A minibinder for a bacterial ABM domain protein

The target was a bacterial protein containing an ABM domain, and the sequence used may represent just one domain of it.

Target sequence: MLTVVAKLSAKPGRGDELAAILAEQVAAVVKAEPDCLVYRLHRSKKNPDLFLFYEQYRSDAAFDAHRKGPHLAAFRERRDPLVAGPPEVEFYLSSTD

The site of interest ran from a helical stretch, Phe63 to Asp80, through a loop, Val83 to Pro87, and into a strand carrying Val89 and Phe91. The binder was a miniprotein of 79 residues.

Starting binder: GERPLTPEERREELEELATLLIVYAGDVEEYLRRKARKLGRPPTPEEAARFIMEFFRRQFAGYPFPSSAPEIMAEVLRQ

Backbone model:
Amino acid sequence: MLTVVAKLSAKPGRGDELAAILAEQVAAVVKAEPDCLVYRLHRSKKNPDLFLFYEQYRSDAAFDAHRKGPHLAAFRERRDPLVAGPPEVEFYLSSTD
Amino acid sequence: GERPLTPEERREELEELATLLIVYAGDVEEYLRRKARKLGRPPTPEEAARFIMEFFRRQFAGYPFPSSAPEIMAEVLRQ
């Protein structure tokens, strides 16, 4: 089981616009990827332009399907003009069940 | 950038670029395939690194990737 933590920053003041698009992205992932077990979007309490994804995949193959998915690619064109830079991504292995 | 990266800054950039390559692997593979078709041959690792950074600079327009990013990406690809 693979855990992914991804932070994504909106350009200054563009947080509400980004939030709307990311909410649509979450709904699409949940619908399209049965082996993505957890896909949750969070917004920073102190910085309204900062977002965190908490993600869990059944396997590396499930994550590979996610990162290559056409549904995710469709959101990048809308999303990327609103982001300040590349996502900061960290990978974890589950140490407990 | 305008000045050389410190060893720590370079290590952090290498890790970030390796992560971006993982996350965007599908998009990068397609971009490189198009470039290989135009070349009429597979790109060398150094050429591939430049094309990958071209892709990321377009993808994240306005983000200040360091001027050494293609060299660092070439190192990522050699791993």

Every structure and outcome here came from computational prediction, and no binding was measured. In each round, a script made one swap in the best design so far, which we will call the baseline. The starting design had no reliable placement on the target, so its contacts could not be assigned.

The first round changed valine 23 to isoleucine, adding one carbon to a branched side chain in the binder's first helix. Predicted affinity fell. The variant had no dependable pose either, leaving no contacts to explain why.

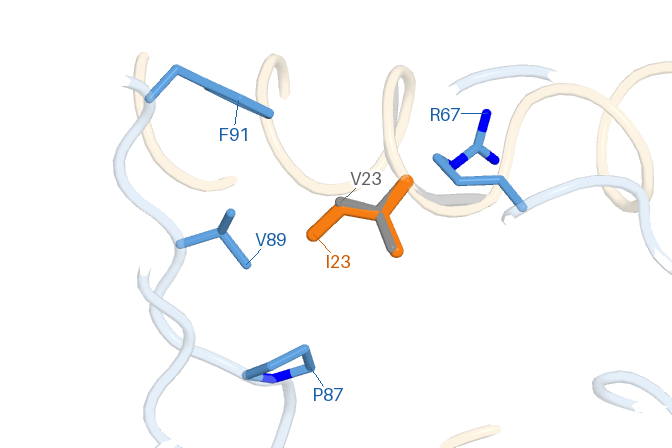
Valine 23 to isoleucine, with the old side chain in gray, the new one in orange, and target residues Arg67, Pro87, Val89 and Phe91 in blue. Dashes in these pictures mark polar contacts in a single prediction; a bond that most other predictions lack is treated as absent in the text.

Next came phenylalanine 65 to methionine, which traded a rigid ring for a flexible chain in a binder loop. This was a poorer predicted binder. Its position on the target remained uncertain, and so did the cause.

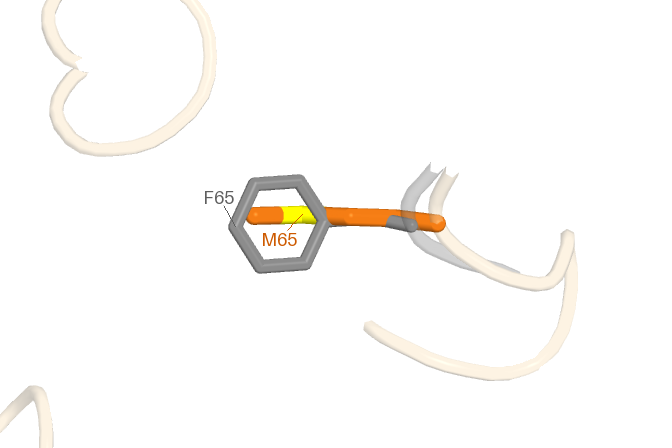
Phenylalanine 65 to methionine, with the old binder overlaid on the new pose and no target residue near enough to draw.

Round three took phenylalanine 60 to isoleucine in the same loop. Computed binding went down. Staying hydrophobic was apparently not enough, though there was no trustworthy interface to inspect.

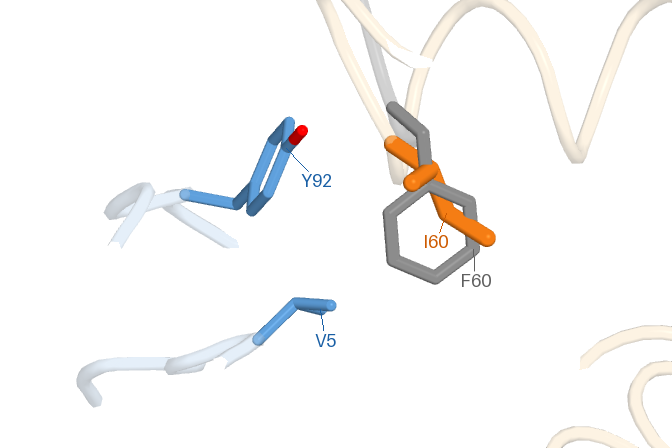
Phenylalanine 60 to isoleucine, with the old binder overlaid on the new pose, beside target Val5 and Tyr92.

In round four, the swap was tyrosine 63 to tryptophan, enlarging another of the loop's aromatic residues. It was predicted to be deleterious. The binder again lacked a settled position, so the loss could not be traced to a contact.

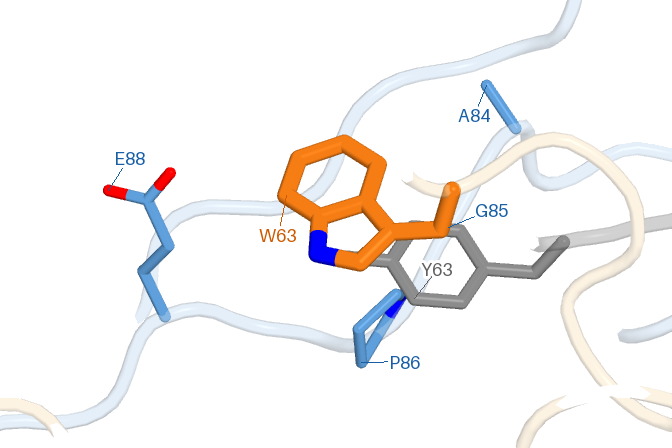
Tyrosine 63 to tryptophan, with target Ala84, Gly85, Pro86 and Glu88.

Round five changed alanine 25 to glutamate, putting a negative charge on the first helix. Predicted affinity was essentially unchanged. No convincing pose emerged, and the baseline kept its alanine.

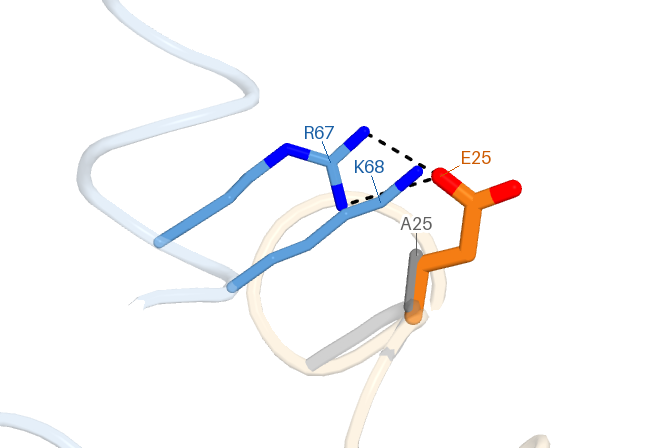
Alanine 25 to glutamate, with target Arg67 and Lys68.

The sixth round tried tyrosine 63 to leucine, removing both ring and hydroxyl. Predicted affinity was lower, with the pose still unresolved. Neither a larger nor a smaller hydrophobic residue had matched tyrosine here.

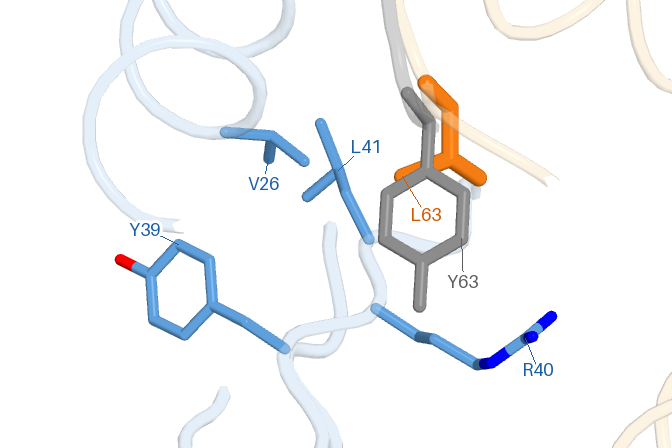
Tyrosine 63 to leucine, with the old binder overlaid on the new pose, beside target Val26, Tyr39, Arg40 and Leu41.

Round seven took leucine 21 to serine in the first helix. Computed binding dropped. Serine offers less hydrophobic surface and is less favorable in helices, but without a credible pose either explanation was a guess.

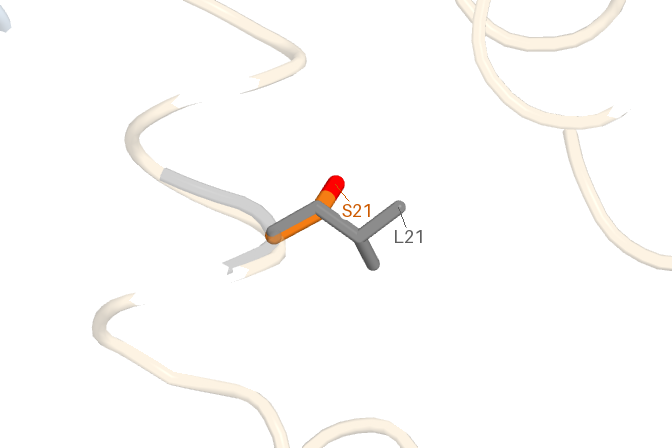
Leucine 21 to serine, with the old binder overlaid on the new pose and no target residue within drawing range.

Round eight changed phenylalanine 60 to asparagine, a small polar residue. The result was a poorer predicted binder, again with no reliable contacts to account for it. The starting design remained the baseline.

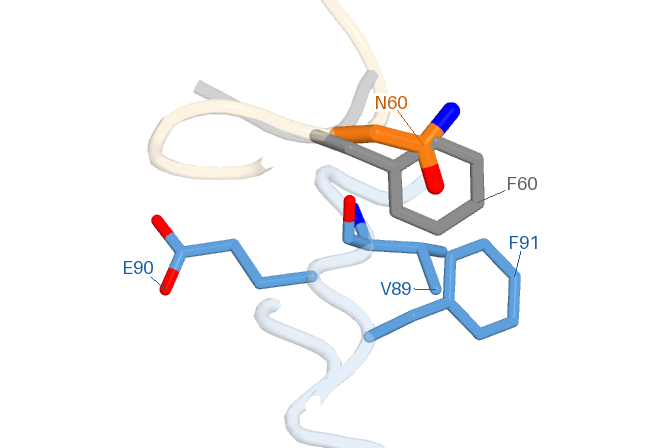
Phenylalanine 60 to asparagine, with the old binder overlaid on the new pose, beside target Val89, Glu90 and Phe91.

Round nine changed glutamine 59 to arginine in the second helix, replacing a neutral residue that had no assignable partner. Predicted affinity rose sharply, and the binder now had a well-defined pose. Arg59 lay against the target's Asp80 and formed a salt bridge with it. Arginine's reach and positive charge suit an exposed carboxylate, and this pairing probably helped fix the binder in place. The variant became the baseline.

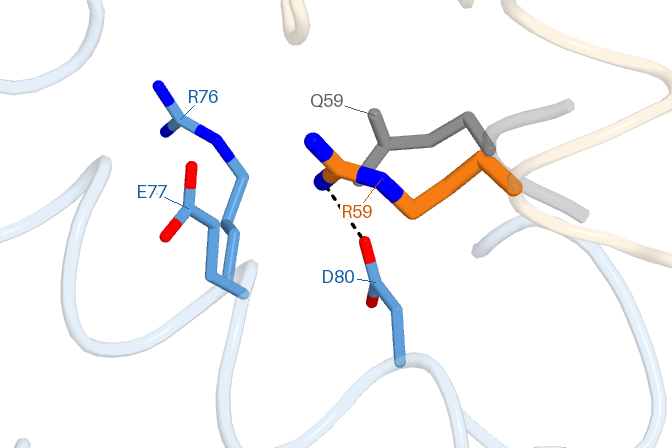
Glutamine 59 to arginine, with target Arg76, Glu77 and Asp80.

In round ten, the swap was tyrosine 63 to asparagine. The tyrosine had rested on Gly85 and Pro86 in the target's loop. Computed binding went down steeply. Asn63 still reached Gly85 but lost Pro86. Glycine leaves its backbone exposed and proline presents a nonpolar ring, a surface that a flat aromatic covers well. Since tryptophan and leucine had also fallen short, albeit in the starting design, tyrosine's particular size and shape seemed to matter.

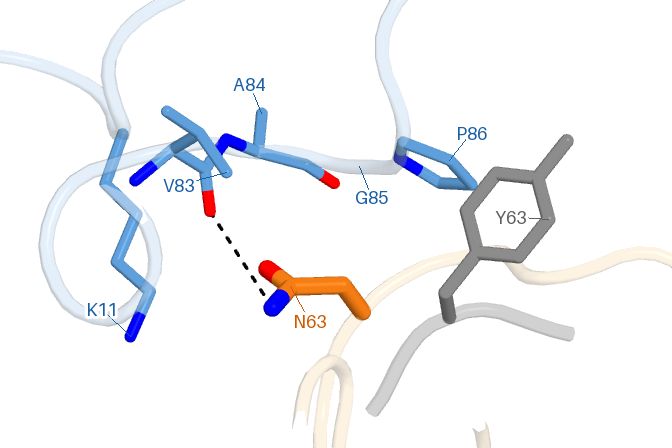
Tyrosine 63 to asparagine, with target Val83, Ala84, Gly85 and Pro86.

Round eleven took leucine 20 to glutamate. This first-helix leucine had touched the target's Pro86 and Pro87. The variant was a far poorer predicted binder and could no longer be placed reliably. Proline rings offer nothing to compensate a charge, so glutamate was probably a poor substitute for a greasy contact.

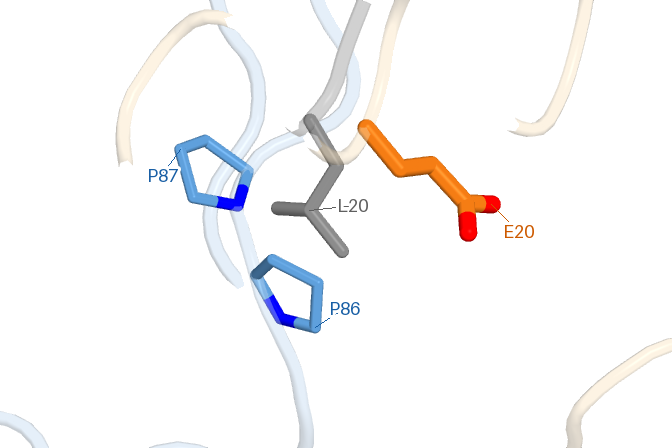
Leucine 20 to glutamate, with target Pro86 and Pro87.

The twelfth round tried phenylalanine 60 to tyrosine. The ring had been sitting against the target's Asp80, Val83, Gly85 and Pro86. Predicted affinity fell a long way, and the pose became uncertain. The only addition was a hydroxyl, which suggested a snug site with no room, or no partner, for that group.

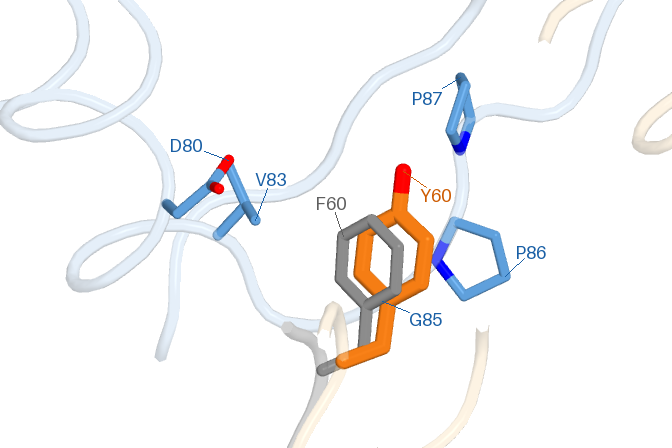
Phenylalanine 60 to tyrosine, with target Asp80, Val83, Gly85, Pro86 and Pro87.

Round thirteen changed aspartate 27 to methionine in the first helix, where the aspartate had formed a salt bridge with the target's Arg76. The swap was predicted to be strongly deleterious, and no firm pose survived. Methionine cannot supply a countercharge, so losing the ion pair was the likely cause.

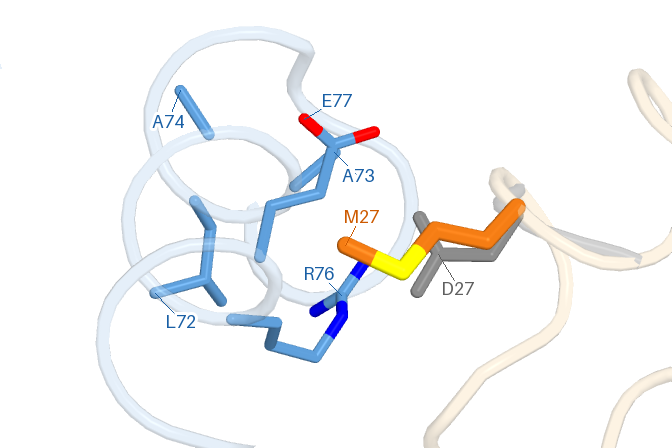
Aspartate 27 to methionine, with the variant overlaid on the earlier pose, beside target Ala73, Arg76 and Glu77.

Round fourteen took phenylalanine 60 to valine, shrinking the side chain that spanned target Asp80, Val83, Gly85 and Pro86. Predicted affinity was much lower, and the placement was again unreliable. Valine was presumably too short to cover that patch. Together with isoleucine, asparagine and tyrosine, it pointed to a preference for a plain, nonpolar aromatic ring.

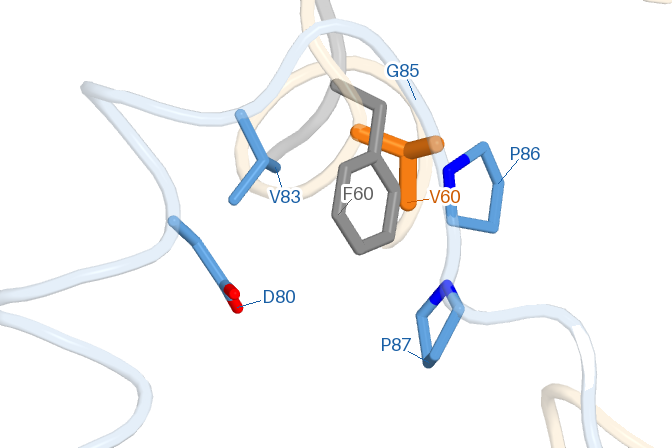
Phenylalanine 60 to valine, with the variant overlaid on the earlier pose, beside target Asp80, Val83, Gly85, Pro86 and Pro87.

In round fifteen, the swap was tyrosine 24 to asparagine. From the first helix, this tyrosine had lain against the target's Arg76, Asp80 and Pro87 and hydrogen bonded to Asp80. Computed binding dropped heavily, and the defined pose was lost. Asparagine can make hydrogen bonds too, but it probably lacked the reach and broad face to do both jobs.

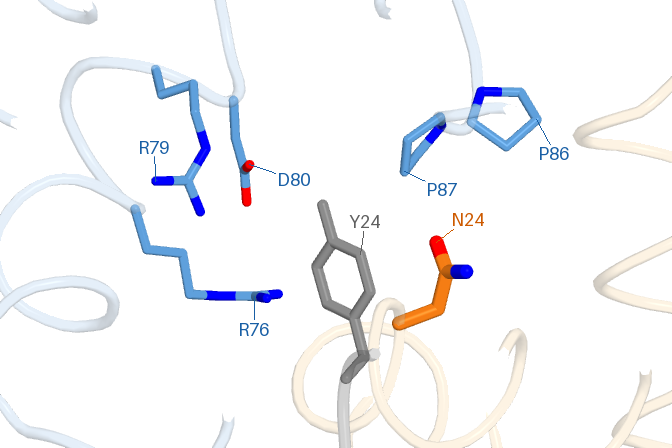
Tyrosine 24 to asparagine, with target Arg76, Asp80 and Pro87.

Round sixteen changed isoleucine 22 to tyrosine, also in the first helix. The isoleucine had touched the target's Arg67, with a backbone hydrogen bond linking the two. The variant was a better predicted binder. Tyr22 kept both interactions and also reached the target's Phe63 and Phe91, while the binder's Val23 gained a backbone hydrogen bond with target Arg76. The larger ring likely filled an aromatic patch that isoleucine had left open, and may have seated the helix better. This became the baseline, with Arg59 retained.

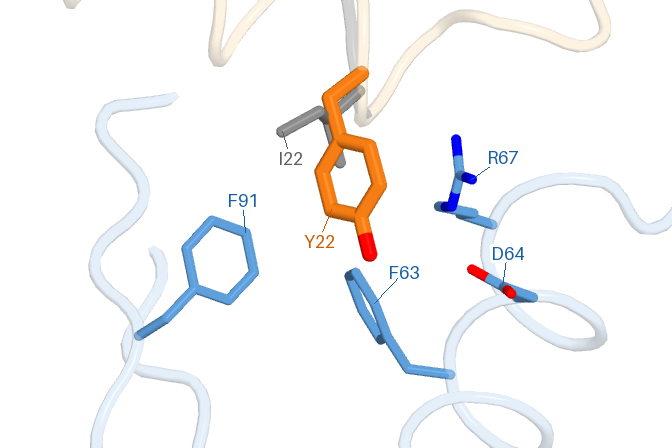
Isoleucine 22 to tyrosine, with target Phe63, Asp64, Arg67 and Phe91.

Round seventeen took tyrosine 22 to glutamate, replacing the ring that contacted target Phe63, Arg67 and Phe91. Predicted affinity fell markedly. Glu22 kept the contact and backbone hydrogen bond with Arg67, but both phenylalanine contacts went, as did the bond between binder Val23 and target Arg76. No salt bridge appeared despite the neighboring arginine. Aromatic packing thus seemed more valuable here than an opposite charge, and the tyrosine stayed.

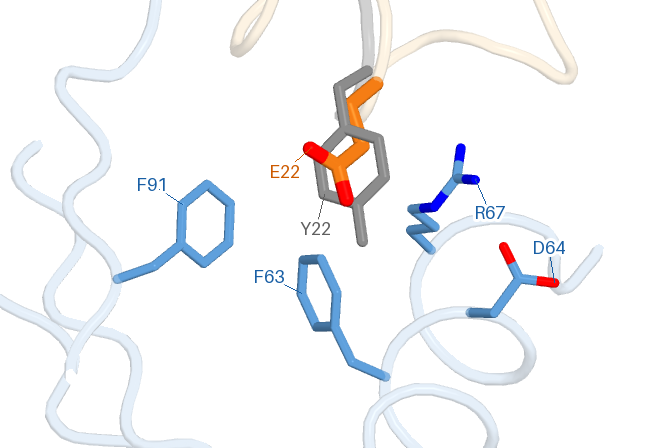
Tyrosine 22 to glutamate, with target Phe63, Asp64, Arg67 and Phe91.

The best design overall came from round sixteen and carried two swaps, glutamine 59 to arginine and isoleucine 22 to tyrosine. Its predicted affinity was far higher than that of the start, and its interface was modelled with confidence.

Final binder: GERPLTPEERREELEELATLLYVYAGDVEEYLRRKARKLGRPPTPEEAARFIMEFFRRRFAGYPFPSSAPEIMAEVLRQ

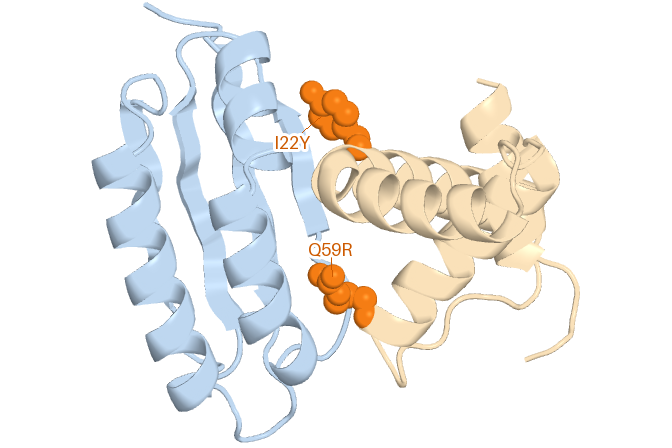
The final complex, with the target in pale blue, the binder in pale orange, and the side chains that differ from the start as orange spheres.

So what did this target want? At its helical stretch, the predictions favored complementary charges, with binder Arg59 meeting target Asp80 and binder Asp27 meeting target Arg76. The binder's Tyr24 touched both of those target residues and hydrogen bonded to Asp80.

Over the target's loop, from Val83 to Pro87, they favored nonpolar and aromatic cover from the binder's Leu20, Phe60 and Tyr63. Binder Phe65 also rested on target Pro86, and binder Val23 on target Val89, though these two were varied only before a reliable pose existed. Beside the target's Phe63, Arg67 and Phe91, they favored tyrosine at binder position 22.

The predictions argued against acidic side chains at binder positions 20 and 22, against losing the charge at 27, and against shrinking the rings at 24, 60 and 63. Bigger was not automatically better either, since tryptophan at 63 and even one extra hydroxyl at 60 lowered computed binding.